# Substitutions in a minibinder against a winged helix DNA-binding protein

The target was a winged helix DNA-binding protein from Alphaproteobacteria. Its binding site was largely helical and combined hydrophobic side chains with charged ones, most of them acidic. All structures and binding outcomes described here came from computational prediction, and none was measured experimentally.

Target sequence: MYCMQNKVCLVKRREDSAMLLNGRLKGMELSQVPHGASVLAVAVFRLSRFLKSQVMRTVSDAGDIGLVSWRILMGLSLVDTATQRELVDFTRMEQAQLSRALKDMCDQGLIDSKPSETDRRARLFFLTEEGRATHQTLLPVVTRITDAIDAALSPEERFQFLEMCSRIERAASSAVTELPDAGQINLNPDSESSPEEVRT

Starting minibinder, 87 residues: MKEEKEFLIALADYLKEHNFTKFEALMLLYNQSDGYLREARAEGDEEAIKFFKRLKKVLKRLYRQARSGEITVAEFLDKTIEYVKEN

Predicted complex (target, then binder):
């Protein structure tokens, strides 16, 4: 069904009902079925997923590593050392997930760690020689993708794109802030706050 | 180089408005500057090559100042804008 071209099906109907009743539930309803969402929101979401998948495929094919490992290699090549906390902020991953990825990369010999001199409980991660070589090998292949994306738009269109993103974020934030008090449904308060922190 | 500088300024302003972390800001500005450096090299534009090579170094220095707490992320971004405008 939906499941069909008949792809419409009972499962889809149930999801629609959940959206109407719990449409403000954080993350799950928005990520599954954005019914009632603007065409623009759907387009941005699809574009984001597509671009991510292209990079992920590229690093997997050329270097047999995942997207998370590539992002860590890229960050550490740029800043030389970082704590786990700094890497969490950069990757936007949950701390436990990042900790596992760092351990796996240490086991693979791509990164290593040393005690921080300024925070005794923190460790500084850095690229090994093999990690740096891996980053150097993959960088030009990934750069072809990012350069193609940048070349798709004129300089003026790139300006306009950033301006439109800012306008959309402000408008969405204003709409959430202006929800009627009498219509207040005691939903997750985080959904009413500032611009969303998840942007990828 | 006028268009490239204008975009870098717009990018820095965008990063500041949307509360990007200092690590994210460094990565995005550095990678964009590196892309412009590759274009400058392909065109043989020696003045642009010199500017973007220096800008990449300046970005790393400002990042270290922000990382140590000497400046805020907003100051990092404002100083980047100032550097691009003055050079």
């Amino acid at each position: 069904m939906y499941c069909m071209q008949n792809k419409v099906c009972l499962v889809k109907r149930r999801e629609d009902s959940a959206m109407l009743l719990n449409g403000r539930l954080k993350g799950m309803e928005l990520s599954q079925v954005p019914h009632g969402a603007s065409v623009l929101a759907v387009a941005v979401f699809r574009l984001s997923r597509f671009l991510k998948s292209q990079v992920m495929r590229t690093v997997s094919d050329a270097g047999d590593i995942g997207l998370v490992s590539w992002r860590i290699l890229m960050g550490l090549s740029l800043v030389d050392t970082a704590t786990q906390r700094e890497l969490v902020d950069f990757t936007r991953m949950e701390q436990a997930q990042l900790s596992r990825a760092l351990k796996d990369m240490c086991d693979q010999g791509l990164i290593d760690s040393k005690p921080s001199e300024t925070d005794r409980r923190a460790r500084l991660f850095f690229l090994t020689e093999e990690g740096r070589a891996t980053h150097q090998t993959l960088l030009p292949v990934v750069t072809r993708i990012t350069d193609a994306i940048d070349a798709a738009l004129s300089p003026e269109e790139r300006f306009q794109f950033l301006e439109m993103c800012s306008r959309i974020e402000r408008a969405a934030s204003s709409a959430v802030t202006e929800l009627p008090d009498a219509g207040q449904i005691n939903l997750n308060p985080d959904s009413e706050s500032s611009p969303e922190e998840v942007r990828t | 180089m006028k268009e490239e500088k204008e975009f870098l300024i717009a990018l820095a302003d965008y990063l500041k408005e949307h509360n990007f972390t200092k690590f994210e800001a460094l990565m995005l500005l550095y990678n964009q500057s590196d892309g412009y450096l590759r274009e400058a090299r392909a065109e043989g534009d020696e003045e642009a090559i010199k500017f973007f090579k220096r800008l990449k170094k300046v970005l790393k220095r400002l990042y270290r100042q922000a990382r140590s707490g000497e400046i805020t992320v907003a100051e990092f971004l404002d100083k980047t804008i100032e550097y691009v405008k003055e050079n």

In the starting model, binder helix 1 lay along the target stretch from P155 to R170, while helices 2 and 3 met the region from M74 to R92. Each mutant was made from, and compared with, the best design so far, called the template.

## F to L at position 7 and Y to R at position 14

Predicted binding was weaker with this pair. In helix 1, F7 had rested against target R158 and L162, and Y14 against L162 and C165. L7 shifted toward target P155 and F159, while R14 formed a salt bridge with E169. Neither covered L162, so lost hydrophobic packing plausibly outweighed the new charge pair, although the two substitutions were not separated.

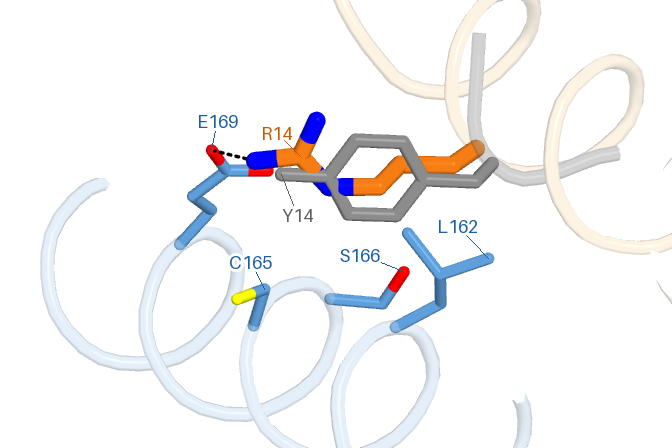
Y to R at position 14 near target L162, C165 and E169, with the old side chain gray, the new one orange and target residues blue. Only one of the repeated predictions is pictured each time, with dashes for its possible hydrogen bonds; the discussion ignores those that don't recur across predictions.

## M to I at position 27

This mutant scored level with the template. M27, in helix 2, had touched target M74, L78 and F90, and the shorter isoleucine kept L78 and F90. A branched hydrophobic residue apparently served this nonpolar patch about as well as a flexible one.

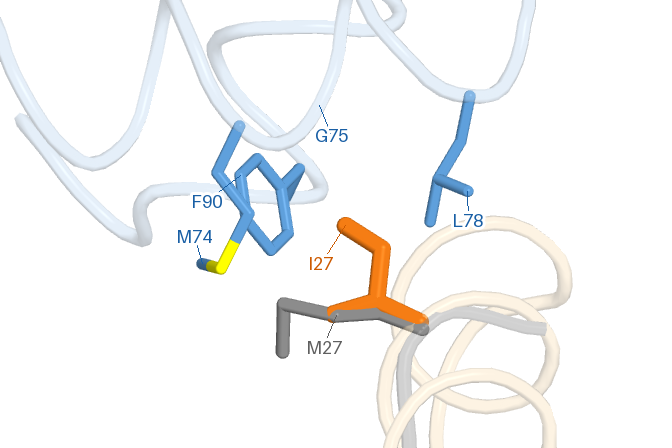
M to I at position 27, beside target M74, L78 and F90.

## E to Q at position 6

Glutamine left predicted binding essentially unchanged. E6, in helix 1, had only grazed target F159, and Q6 found no lasting partner. Simply removing the negative charge seemed to offer little.

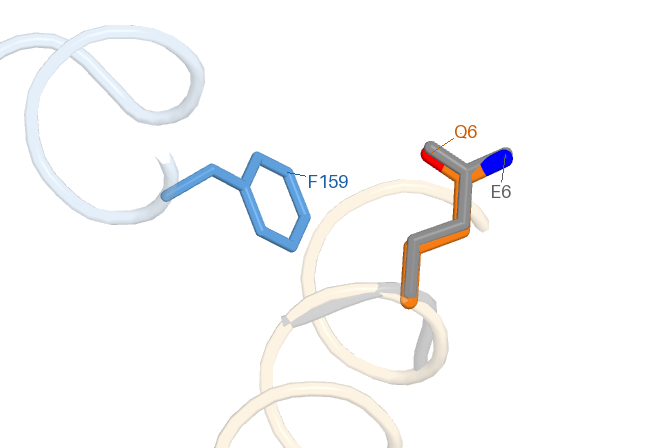
E to Q at position 6, near target F159.

## Y to F at position 30

The phenylalanine mutant scored about the same as the template. Both rings lay against target L78 from helix 2, suggesting that the tyrosine hydroxyl was dispensable for this nonpolar contact.

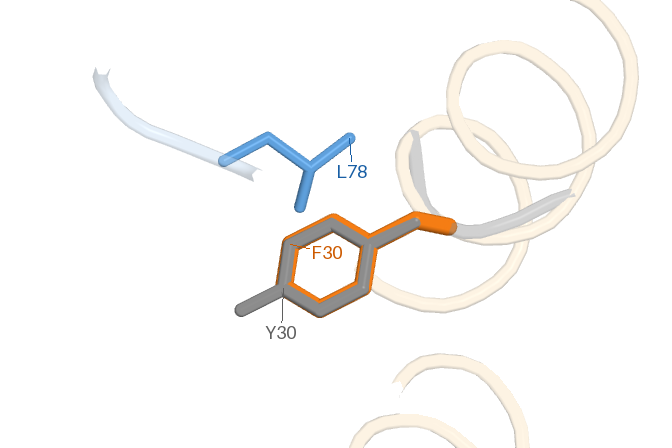
Y to F at position 30, beside target L78.

## Q to A at position 32

Predicted binding held steady with alanine. The substitution removed a hydrogen bond from helix 2 to target R158. Such bonds often contribute little when water can satisfy the same groups, which may explain the tolerance.

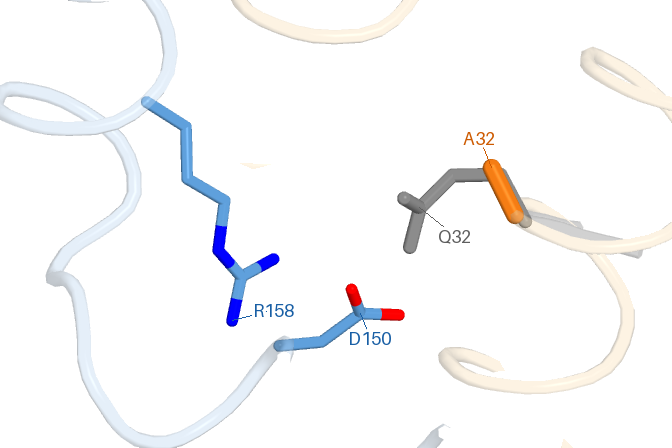
Q to A at position 32, with target D150 and R158.

## F to Y at position 7 and L to P at position 26

This mutant scored far below the template. Y7 preserved the packing against target R158 and L162, whereas P26 largely gave up leucine's contact with target L78. Proline lacks the amide hydrogen needed for helical hydrogen bonding, so disturbance of helix 2 was the likelier cause, though neither substitution was tested alone.

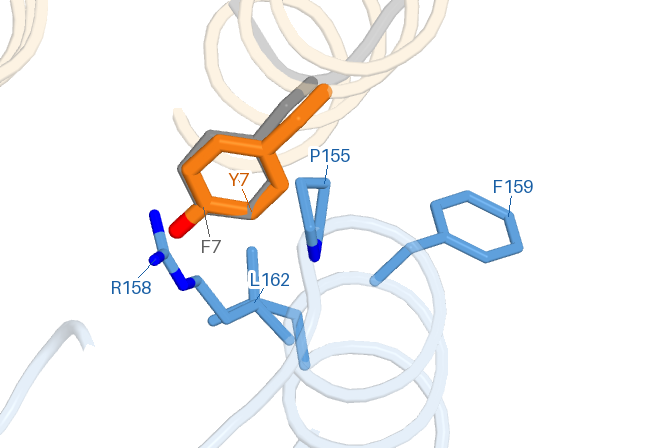
F to Y at position 7, among target P155, R158, F159 and L162.

## L to H at position 26 and R to D at position 67

Predicted binding became much weaker. The more polar H26 only brushed target L78 and V79. In helix 3, R67 had hydrogen-bonded to target T81 and paired with E86, but D67 placed a negative charge beside that same glutamate. Poorer packing and charge repulsion could both have contributed.

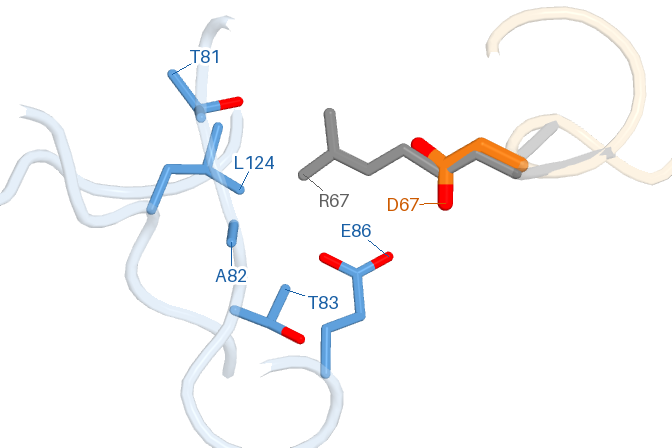
R to D at position 67, near target T81, A82 and E86.

## E to V at position 6

Valine made no appreciable difference to predicted binding. It lost glutamate's marginal contact with target F159 and, like glutamine before it, gained no steady replacement.

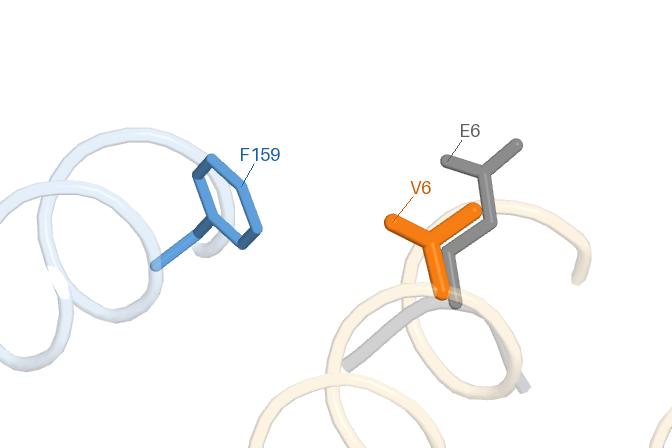
E to V at position 6, near target F159.

## E to N at position 17 and F to E at position 23

The double mutant roughly matched the template. N17 lost the salt bridge to target R170. In helix 2, F23 had packed against target G75, V79, E86 and F90, whereas E23 lay against D89 and F90, its charge close to the acidic E86 and D89. These changes looked unfavorable, and the contacts did not explain why they were tolerated.

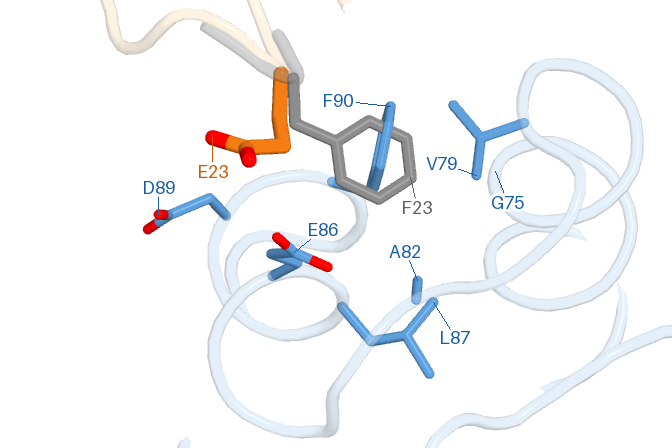
F to E at position 23, among target V79, E86, D89 and F90.

## E to R at position 6 and Y to V at position 63

Predicted binding was stronger, and this mutant replaced the starting design as the template. Where E6 had scarcely reached the target, R6 formed a salt bridge with E156 and packed against F159. Arginine suited these neighbors because it carries a positive charge at the end of a long, partly nonpolar chain.

In helix 3, V63 gave up tyrosine's contact with target V79, while binder R67 gained a hydrogen bond to the V79 backbone. The new contacts pointed toward R6 as the source of the gain, but this pair alone could not establish that.

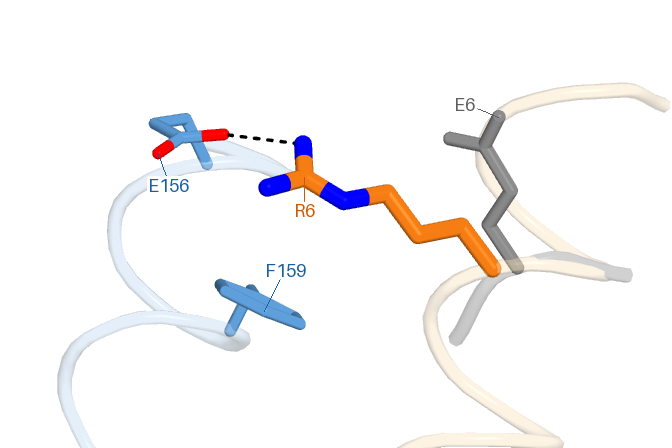
E to R at position 6, with target E156 and F159.

## R to E at position 6 and H to N at position 18

Together these substitutions scored below the new template. Restoring E6 removed the contacts with target E156 and F159. Farther along helix 1, H18 had packed against and hydrogen-bonded to target S166 and E169, while the smaller N18 kept only a bond to S166. Either loss might have mattered.

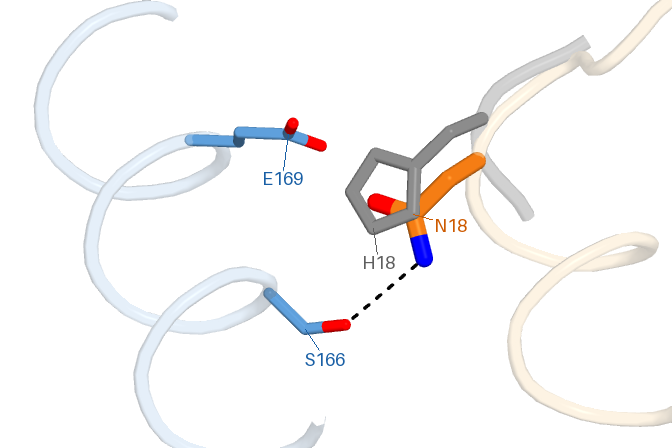
H to N at position 18, beside target S166 and E169.

## F to M at position 23 and N to Q at position 31

This mutant scored above the template, and both substitutions were carried forward. M23 retained the ring's contacts with target V79, E86 and F90 and also reached G75. Nearby, binder E24 came against target F90, and binder L26 regained a contact with L78 that the template had lost. Q31, like N31, only skimmed target M74. Flexible methionine may have let helix 2 settle more closely, although a contribution from Q31 could not be excluded.

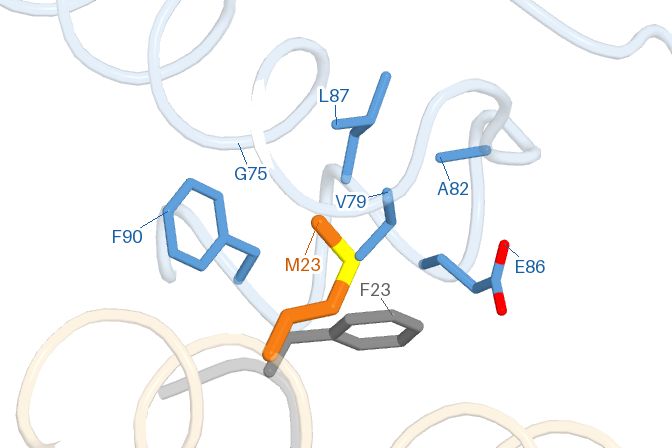
F to M at position 23, among target G75, V79, E86 and F90.

## M to V at position 27

Valine strengthened predicted binding, and the mutant became the template. V27 touched the same target residues as methionine, namely M74, L78 and F90, and binder Y14 gained a distant hydrogen bond to target E169. A compact side chain might have fitted the patch with less loss of freedom. Branching alone was an incomplete explanation, however, because isoleucine had been neutral in the starting design. Valine's smaller size or its changed surroundings may have made the difference.

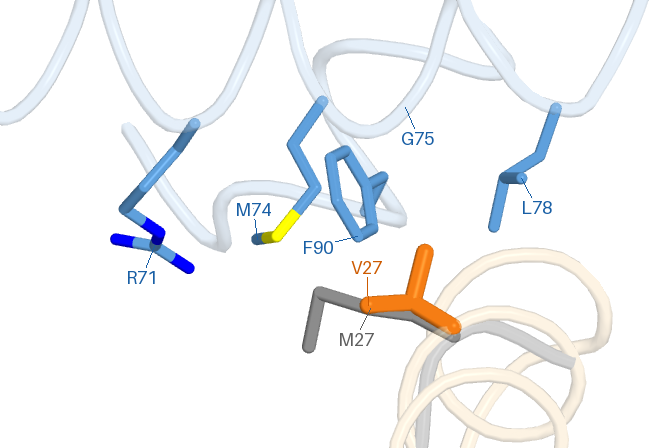
M to V at position 27, beside target M74, L78 and F90.

## E to W at position 24

With tryptophan, predicted binding was weaker. E24, in helix 2, had rested on target F90 and formed a salt bridge with R92. W24 packed against target M74 and F90 and hydrogen-bonded to the F90 backbone, but the salt bridge disappeared, as did the bond from binder Y14 to target E169. The added bulk apparently did not compensate for these polar interactions.

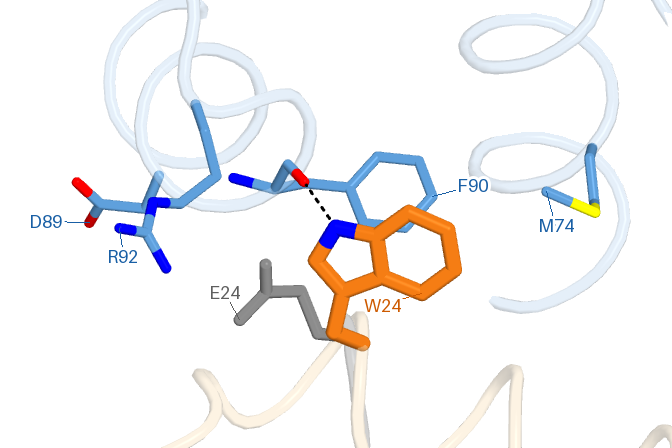
E to W at position 24, with target M74, F90 and R92.

## V to Y at position 63

This reversion scored on a par with the template, so V63 stayed. Tyrosine restored a contact with target V79 that valine lacked, while binder R67 lost its packing there and binder L26 left target L78. The neutral result supported the inference that R6 had supplied the earlier gain, although the template had changed since.

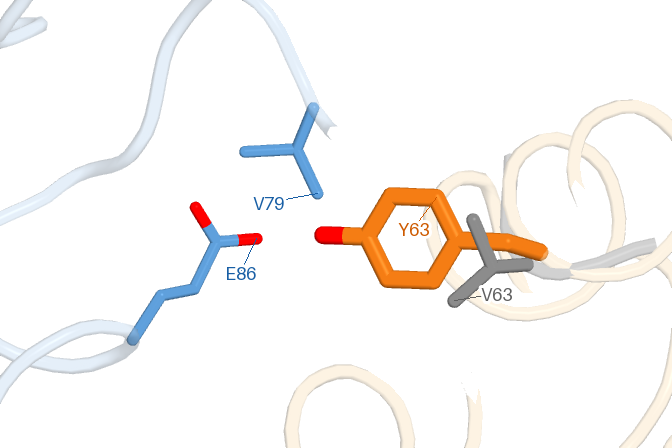
V to Y at position 63, near target V79 and E86.

## F to Y at position 20

Predicted binding stayed much the same. Either ring at this binder loop position made only glancing contact with target R92, and the added hydroxyl found no steady partner on the target.

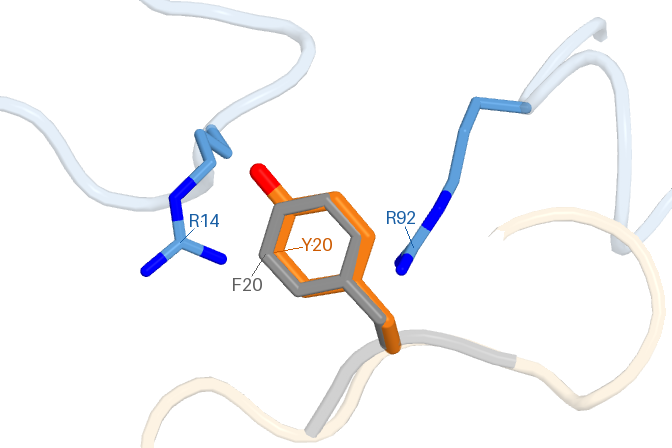
F to Y at position 20, with target R14 and R92.

## H to R at position 18 and V to Y at position 63

The pair scored neither clearly above nor below the template and was not retained. R18 kept histidine's packing against target S166 and E169 and its hydrogen bond to S166. It formed a salt bridge with E169 but also approached the target's positive R170, so attraction and repulsion may have offset each other. Y63 again lay against target V79.

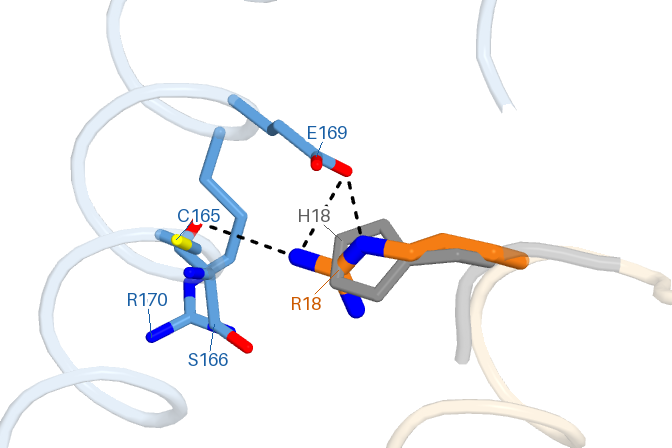
H to R at position 18, among target S166, E169 and R170.

## R to M at position 6 and R to V at position 67

Replacing both arginines weakened predicted binding. M6 held neither target E156 nor F159. V67 lost the packing against target V79, the hydrogen bond to the T81 backbone and the salt bridge with E86. The result was consistent with a preference for long, positive side chains beside these target glutamates, without showing which mattered more.

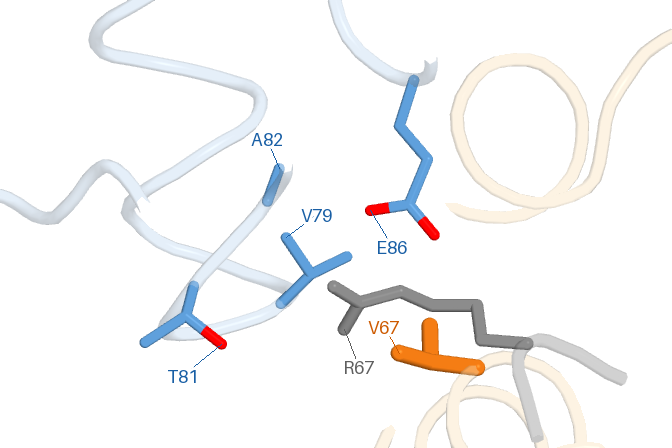
R to V at position 67, near target V79, T81 and E86.

## The final design and what the target favored

The best design was the template established by M to V at position 27. It differed from the start in carrying R6, M23, V27, Q31 and V63. It scored far above the starting design, and its interface was predicted with confidence.

Final sequence: MKEEKRFLIALADYLKEHNFTKMEALVLLYQQSDGYLREARAEGDEEAIKFFKRLKKVLKRLVRQARSGEITVAEFLDKTIEYVKEN

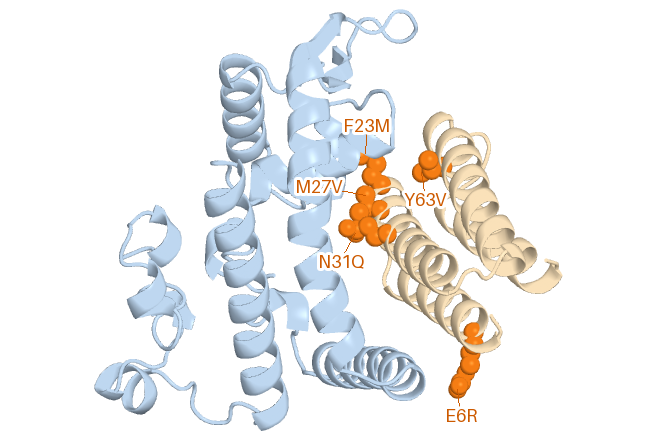
The whole final complex, with the target pale blue, the binder pale orange and side chains that differ from the start as orange spheres.

The predictions favored a binder that covered two hydrophobic patches and matched the charges around them. On helix 1, F7, A10, L11 and Y14 covered the patch formed by target F159 and L162. Arginine at position 6 reached both F159 and E156, which glutamate, glutamine, valine and methionine did not. At position 18, histidine or arginine engaged target S166 and E169.

On helix 2, nonpolar side chains at positions 23, 26, 27 and 30 covered target M74, L78, V79 and F90. The favored combination had flexible methionine at 23, introduced together with Q31, leucine at 26, compact valine at 27 and an aromatic ring at 30. Around this patch, an acidic residue at position 24 paired with target R92, and arginine at 67 paired with target E86. Positions 20, 32 and 63 tolerated the substitutions tried.

The predictions argued against trading the charge pair at position 24 for a bulky ring. On the less direct evidence of double mutants, they also disfavored proline or histidine at 26, short or acidic replacements for R67, removal of R6, and substitutions at 7 and 14 that withdrew packing from target L162.